Scientist: A tryptophan on one helix stands out in this site on the phage XkdN-like protein, and a nanobody is modelled against it.

The target sequence: MQEAFYKENAKAFRERECSIAPRFQRDGKEMLWKIRAISQAENAEIWKKSGEDPKRYESMVLAASVVFPDLKGADLQDSYGVMGAENLLEKMLTAGEFASLQEAVEAVNQ

The starting nanobody: QVQLQESGGGLVQPGGSLRLSCAASGTGANVKFMGWYRQAPGKERELVASIFFTGSAVYAESVEGRFTISRDNVKNTLYLQMNSLKPEDTAMYYCRDFNTESWGQGTQVTVSS

Backbone model:
């Protein structure tokens, strides 16, 4: 019935734990990344903030989709000498790892 | 190398409709992250609609509610359904692949009485 569509009765957006960058480990075990889906409103806002620049949008939307690790963490950003979660991704990931993250974000939004 | 070919333009009366197509071909071609742009005479090329690898679509304010971007991932074809056309929509329409920065050749849309 109609009430199933109320926010309080809907399940939360999909999240998934994924292998993105195996070289990040603790005690010899890979640290999985947690990725979330984003809403239409979030996507539109990110596109606008990027100045409708596809390259900027890509880094920004990927950064917004990551739940873990905490890309907004000041200590993490400082360890790479950057400010901003999207800049952190570009510095901390290899090109292949960045592509893997994009694929994971695409999949979680399906 | 991605090649893009637009089609579906033409002459229509105000209030009419057209459906544009953009066929993507070449190694690695897909229609996951693309946009439609238009350029009227004497104006800069402007973005009209975008479709994203997240599945979302975003529109310019001037066309929202009237235009719909969509894609067919099997045919590697991007579409723009244009309804309630106005003379201000007259322009050359281009598709752009955001991954490769490739552009199509364009298809003319003319809205006139």
């Amino acid at each position: 019935m109609q009430e199933a569509f109320y926010k309080e009765n809907a399940k939360a957006f999909r999240e998934r734990e994924c292998s993105i960058a195996p070289r990040f480990q603790r005690d010899g075990k890979e640290m999985l990344w947690k990725i979330r889906a984003i809403s239409q409103a979030e996507n539109a806002e990110i596109w606008k903030k990027s100045g409708e620049d596809p390259k900027r949008y890509e880094s920004m939307v990927l950064a917004a989709s990551v739940v873990f690790p905490d890309l907004k963490g000041a200590d993490l950003q400082d360890s790479y000498g950057v400010m901003g979660a999207e800049n952190l991704l570009e510095k901390m990931l290899t090109a292949g790892e960045f592509a893997s993250l994009q694929e994971a974000v695409e999949a979680v939004n399906q | 190398q991605v090649q893009l070919q637009e089609s579906g333009g033409g002459l229509v009366q105000p209030g009419g409709s057209l459906r544009l197509s953009c066929a993507a071909s070449g190694t690695g071609a897909n229609v996951k992250f693309m946009g439609w742009y238009r350029q009227a005479p004497g104006k800069e090329r402007e973005l009209v609609a975008s479709i994203f690898f997240t599945g979302s679509a975003v529109y310019a304010e001037s066309v929202e509610g009237r235009f719909t971007i969509s894609r067919d991932n099997v045919k590697n074809t991007l579409y723009l359904q244009m309804n309630s056309l106005k003379p201000e929509d007259t322009a050359m329409y281009y598709c752009r692949d955001f991954n490769t920065e490739s552009w199509g050749q364009g298809t003319q849309v003319t809205v006139s009485s």

What lies around that tryptophan?

Colleague: It is the target's Trp47, on a largely helical surface that includes Gln40, Asn43, Pro54, Tyr57 and Glu106. Every structure and every change in binding here is predicted, not measured. Numbering runs sequentially along each chain, with no antibody scheme. All replacements are in the binder, and each variant is made from and compared with the parent, the best design so far.

Scientist: Is Phe53Leu/Ser56Asp/Val58Met bad news for binding?

Colleague: Yes, very bad in the prediction. All three sit in the binder's CDR2. In the parent, Phe53 lies against the target's Tyr57, Glu58, Val61, Leu62 and Gln102, Ser56 hydrogen-bonds to target Gln40, and Val58 rests on target Ala44 and Trp47. The variant has no reliable placement, and the blame can't be divided.

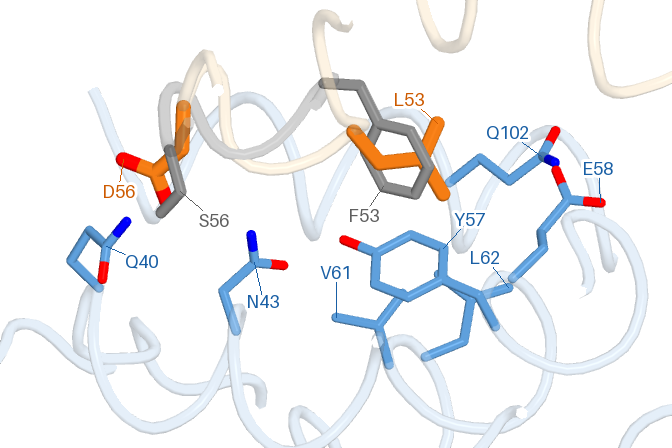
Phe53Leu and Ser56Asp near target Gln40, Asn43, Tyr57 and Val61, with old side chains gray, new ones orange and target residues blue. In every panel, a dashed line is a polar contact in that particular model; the description keeps to bonds found in a majority of the models.

Scientist: Gain, loss or no change from Ser50Asp/Phe53Tyr/Ser56Gly?

Colleague: A large predicted loss, again without a trustworthy pose. The binder's Ser50, also in CDR2, touches target Trp47. A charge there, or a hydroxyl on the binder's ring beside target Val61 and Leu62, could be costly, but neither is isolated.

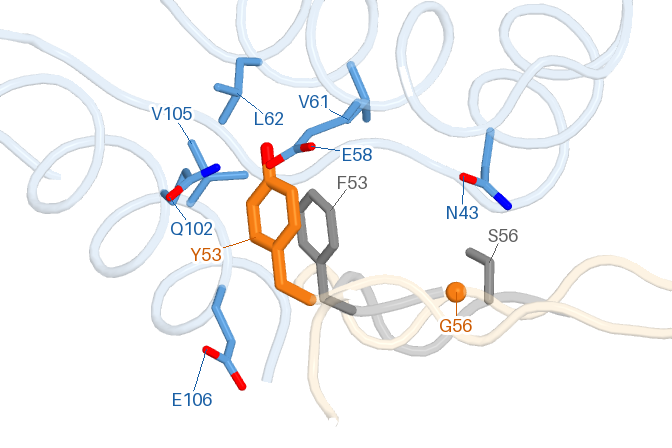
Phe53Tyr and Ser56Gly with target Asn43, Val61, Leu62 and Gln102.

Scientist: Is Phe52Leu/Ala57Asp/Phe98Ser likely to hurt the interaction?

Colleague: Yes, it likely does. Leu52 in CDR2 keeps the target's Trp47 and Tyr57 but misses Asn43, and Asp57 loses the backbone hydrogen bond to target Gln40. In CDR3, Phe98 covered target Trp47 and Pro54, whereas Ser98 hydrogen-bonds to target Asp53 and the Lys55 backbone. Those bonds apparently don't repay the combined losses.

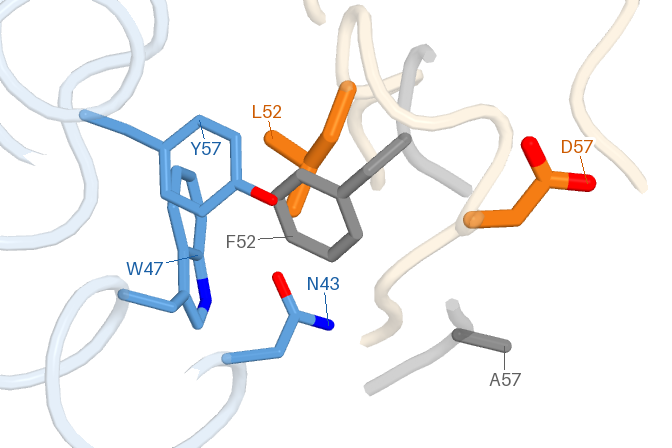
Phe52Leu and Ala57Asp with target Asn43, Trp47 and Tyr57.

Scientist: Is Val58Phe alone bad news?

Colleague: Yes, predicted binding falls sharply. The ring keeps target Trp47 and reaches Tyr57 but gives up Ala44. The binder's Ser50 also leaves target Trp47, and its framework Leu47 leaves target Glu52. I infer that the ring is too bulky for a spot that valine fits.

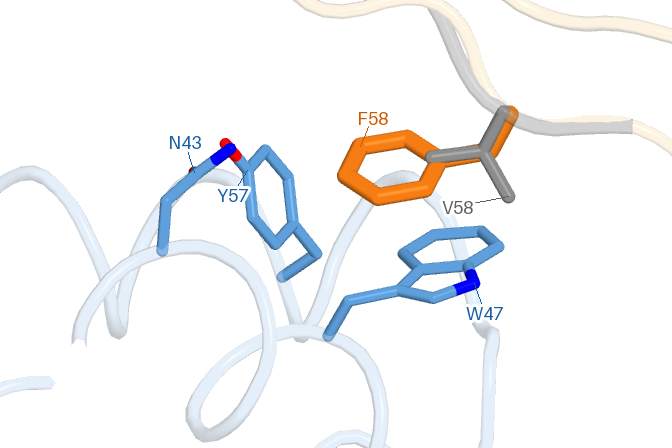
Val58Phe with target Asn43, Trp47 and Tyr57, the old binder laid onto the new pose.

Scientist: Gain, loss or no change with Ala57Thr/Val58Phe/Asn99Arg?

Colleague: A predicted loss, though milder than with Val58Phe alone. Thr57 keeps the backbone bond to target Gln40, and Arg99 in CDR3 only grazes target Gln102. Phe58 again lacks target Ala44, and the binder's Ser50 again parts from target Trp47. The contacts don't show what softens the loss.

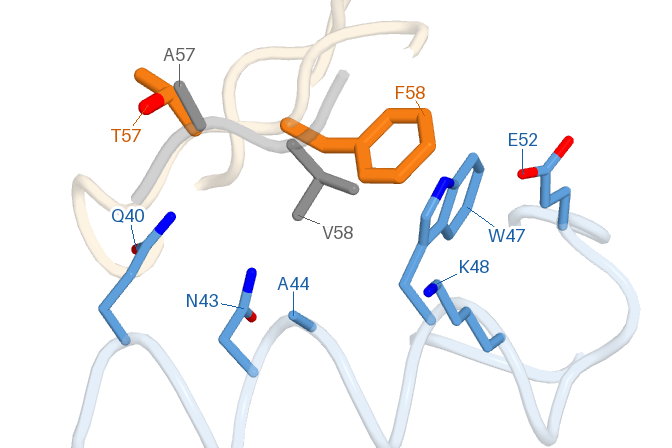
Val58Phe and Ala57Thr with target Gln40, Ala44 and Trp47.

Scientist: Would Lys32Asn/Phe33Val/Ser56Gln hurt?

Colleague: Yes, it is expected to hurt badly. In the parent's CDR1, Lys32 forms a salt bridge with target Glu106, and Phe33 sits against target Pro54 and Tyr57. The charge and the ring go together while binder position 56 grows, and no dependable pose remains to separate their effects.

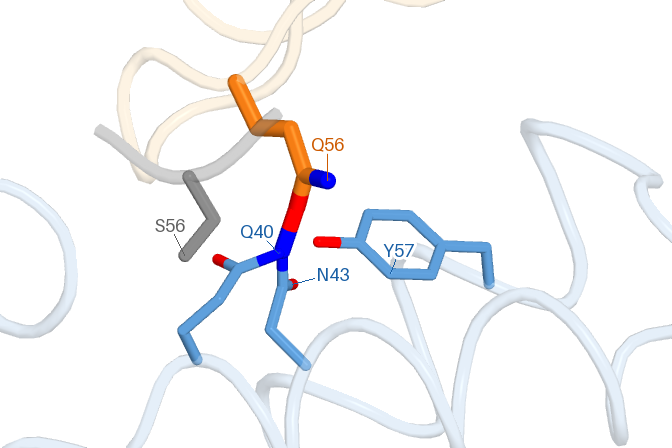
Ser56Gln with target Gln40, Asn43 and Tyr57.

Scientist: Is Ser50Phe/Ser56Thr/Arg96Leu bad news?

Colleague: Yes, very bad by prediction. Phe50 spreads over the target's Trp47, Pro54 and Tyr57, but the pose shifts and the binder's Leu47 loses target Trp47 and Glu52. Thr56 lacks the bond to target Gln40, and Leu96 in CDR3 drops a faint contact with target Pro54. Crowding may be responsible, and a new salt bridge from binder Glu101 to target Lys55 doesn't compensate.

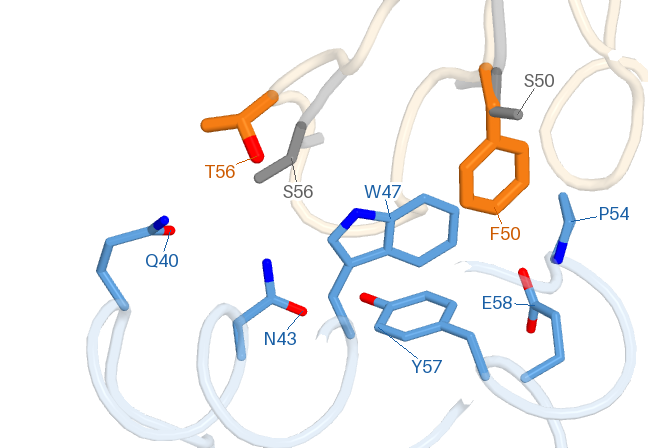
Ser50Phe and Ser56Thr with target Asn43, Trp47, Pro54 and Tyr57, the old binder laid onto the new pose.

Scientist: Gain, loss or no change from Lys32Pro/Phe52Leu/Phe53Trp?

Colleague: A heavy computed loss, with no credible pose. Proline removes the charge facing target Glu106 and restricts the backbone, while one CDR2 ring is lost and its neighbor enlarged. Any of these could spoil the fit.

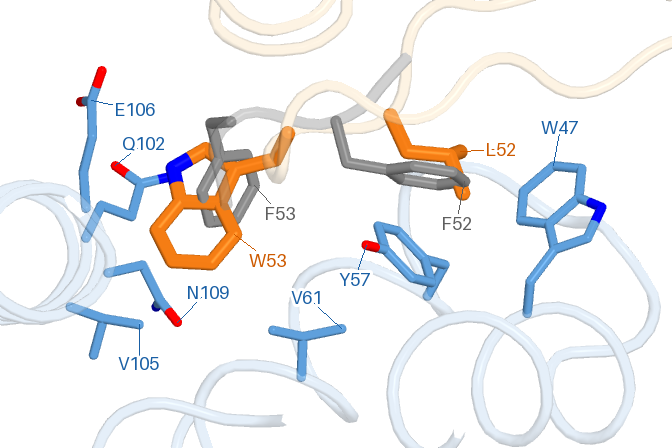
Phe53Trp and Phe52Leu with target Trp47, Tyr57, Val61 and Gln102.

Scientist: Is Phe98Tyr likely to hurt?

Colleague: No, it should help, and it becomes the parent. Tyrosine keeps the ring against target Trp47 and Pro54, and the binder's Arg96 now settles more fully onto that proline. The hydroxyl shows no hydrogen bond to the target, so the benefit may come from snugger packing.

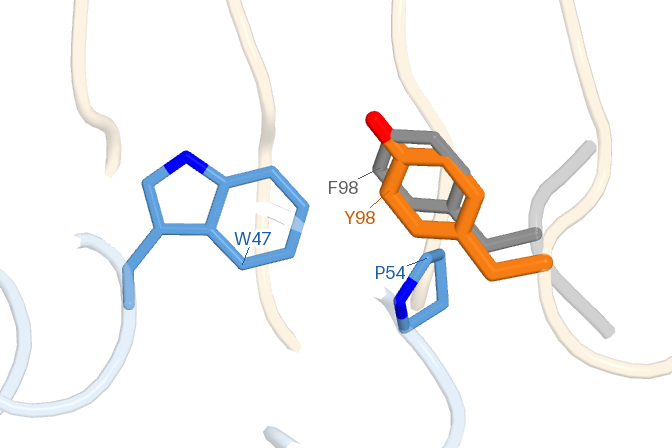
Phe98Tyr with target Trp47 and Pro54.

Scientist: Is Phe33Tyr/Phe52Ser/Thr54Asn bad news?

Colleague: Yes, the predicted drop is severe, and the placement is uncertain. Serine removes the ring that lay on the target's Asn43, Trp47 and Tyr57, a plausible cause. But Phe33 changes too, as does Thr54, the CDR2 residue hydrogen-bonded to target Asn43.

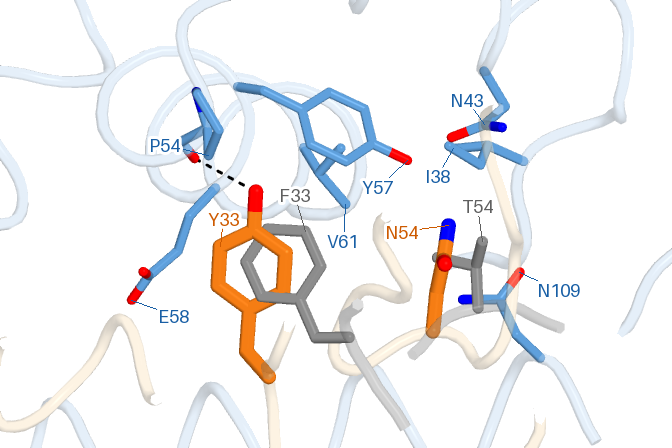
Thr54Asn and Phe33Tyr with target Asn43, Pro54, Tyr57 and Asn109.

Scientist: Gain, loss or no change from Ser50Gly?

Colleague: A large modelled loss. Glycine no longer touches target Trp47. The binder's Leu47, Phe52 and Phe53 also lose the target's Glu52, Asn43 and Tyr57, respectively. The small serine side chain seems to fill a space and steady its neighbors.

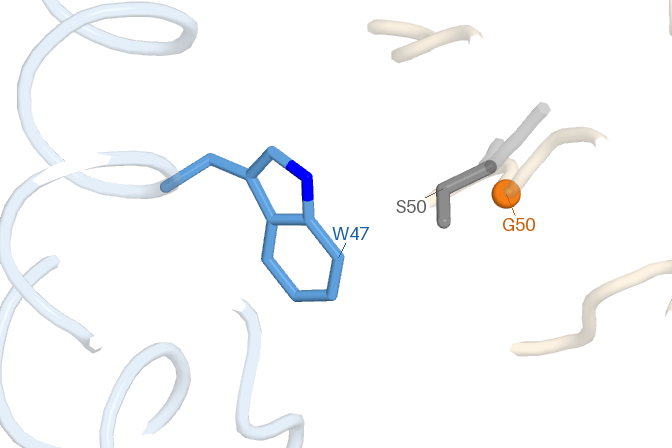
Ser50Gly with target Trp47.

Scientist: Would Ser56Gly on its own hurt?

Colleague: No, it should actually help, and it is carried forward. Serine hydrogen-bonded to target Gln40 and touched Asn43, while glycine just brushes Gln40. The binder's Thr54 trades its contact with target Asn109 for a hydrogen bond to target Tyr57. Perhaps glycine lets the loop settle better. The earlier loss with Ser56Gly probably came from the replacements accompanying it.

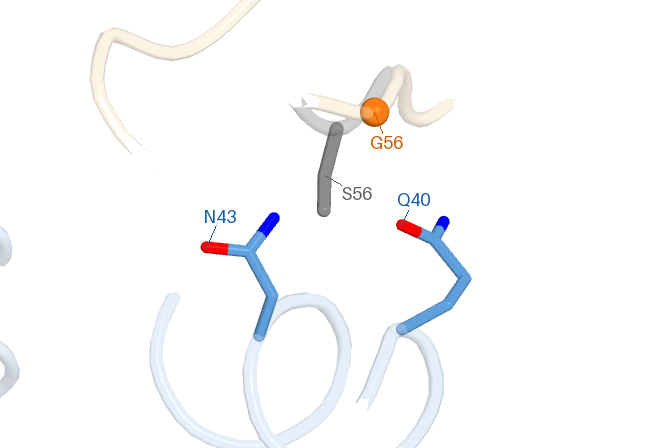
Ser56Gly with target Gln40 and Asn43.

Scientist: Is Ser50Asp by itself bad news?

Colleague: Yes, predicted binding weakens. Aspartate hardly meets target Trp47, the binder's Leu47 loses target Trp47 and Glu52, and its Thr54 loses the bond to target Tyr57. Shielding a carboxylate from water beside a tryptophan is probably costly. Taken with the glycine and phenylalanine variants, this suggests a small, neutral side chain belongs here.

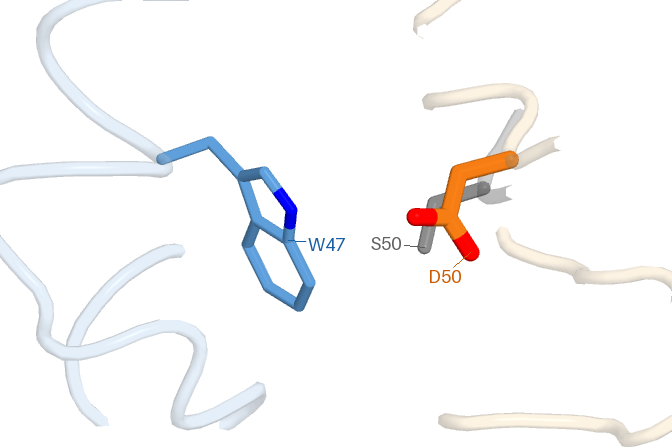
Ser50Asp with target Trp47.

Scientist: Gain, loss or no change from Thr54Arg/Ala57Asn/Arg96His?

Colleague: A steep predicted loss. Arg54 keeps threonine's hydrogen bonds to target Asn43 and Tyr57 but exchanges target Ile38 for Val105. Asn57 loses the backbone bond to target Gln40, and His96 leaves target Pro54. The pose shifts, taking the binder's Leu47 off target Trp47. Arginine's length might force that, though it isn't tried alone.

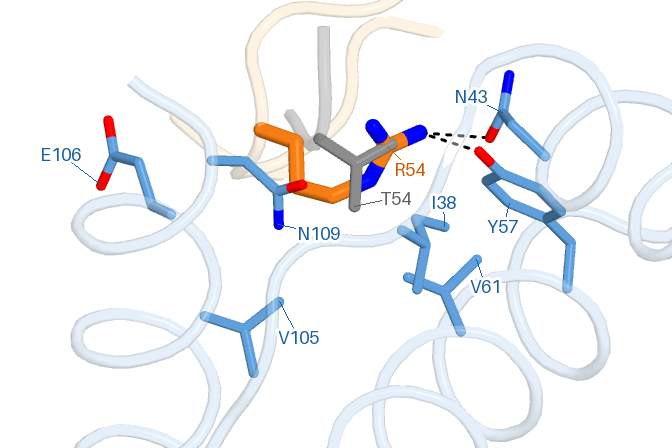
Thr54Arg with target Ile38, Asn43, Tyr57 and Val105.

Scientist: Is Ala29Ser/Lys32Asn/Ala57Ile likely to hurt?

Colleague: No, it is expected to help, and it becomes the parent. Asn32 replaces the salt bridge to target Glu106 with a hydrogen bond, so a positive charge appears dispensable there. Ile57 keeps the backbone bond to target Gln40, and position 29 in CDR1 makes no lasting contact before or after. The binder's Phe33 adds target Glu58, and its Phe53 adds target Val105. No single replacement can take the credit.

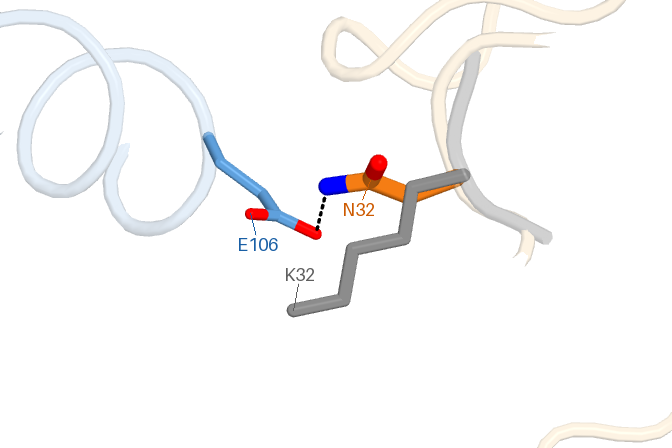
Lys32Asn with target Glu106.

Scientist: Is Arg96Ser bad news?

Colleague: No, neither good nor bad in the prediction, so the parent stays. Serine gives up arginine's contact with target Pro54, which suggests that contact contributes little.

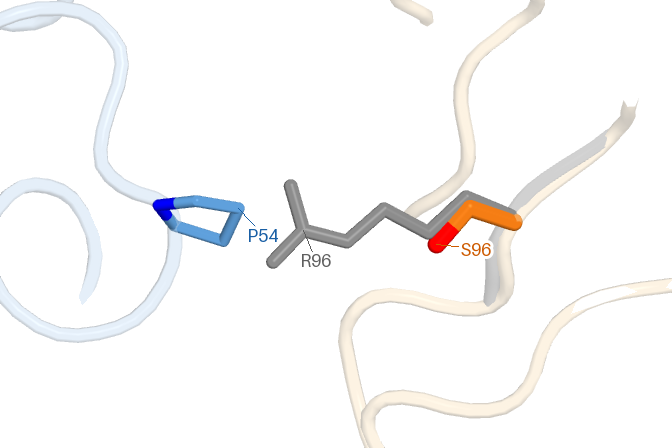
Arg96Ser with target Pro54.

Scientist: Gain, loss or no change from Tyr98Asp?

Colleague: A predicted loss. Aspartate still touches target Pro54 but no longer Trp47, and the binder's Phe33, Leu47 and Phe53 lose the target's Glu58, Glu52 and Glu106, respectively. A short, charged side chain apparently can't substitute for a ring against the tryptophan.

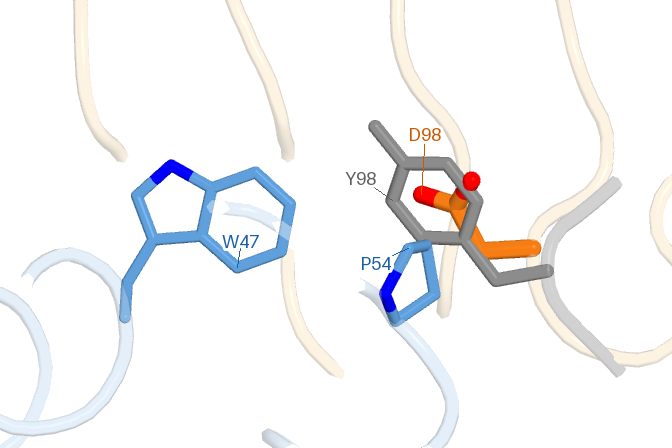
Tyr98Asp with target Trp47 and Pro54.

Scientist: Which design is best overall?

Colleague: The one carrying Ala29Ser/Lys32Asn/Ser56Gly/Ala57Ile/Phe98Tyr. Its predicted binding is far better than the starting nanobody's, and its interface is modelled with confidence.

Its sequence: QVQLQESGGGLVQPGGSLRLSCAASGTGSNVNFMGWYRQAPGKERELVASIFFTGGIVYAESVEGRFTISRDNVKNTLYLQMNSLKPEDTAMYYCRDYNTESWGQGTQVTVSS

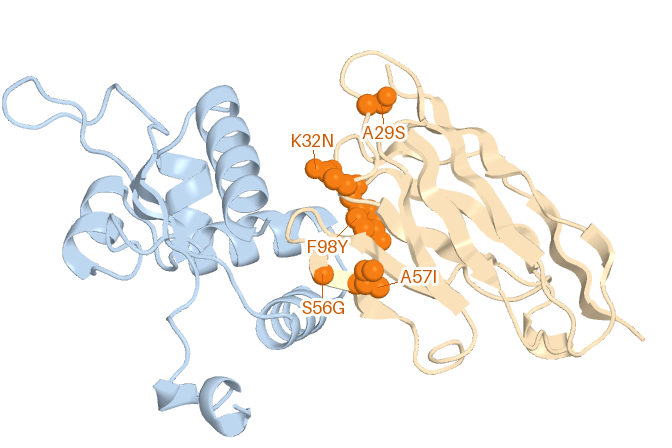
The whole final complex, with the target pale blue, the binder pale orange and side chains that differ from the start as orange spheres.

Scientist: So what does this target want from a binder?

Colleague: The predictions favor closely fitted cover for the target's Trp47, Pro54 and Tyr57. On the binder, that means an aromatic ring at 98, preferably tyrosine, a small neutral serine at 50 and a compact valine at 58, with framework Leu47 alongside. Phenylalanines at 33, 52 and 53 carry much of the remaining packing. Every variant replacing one of them fares worse, though always with other changes present.

Around that core, the predictions favor glycine at binder position 56 and neutral hydrogen bonding: binder Thr54 to target Asn43 and Tyr57, the backbone of binder Ile57 to target Gln40, and binder Asn32 to target Glu106. Binder position 96 seems to matter little. They disfavor aspartate at 50 or 98, glycine at 50, a bulky ring at 58 and probably at 50, and new contacts that come at the cost of the fit around the target's Trp47.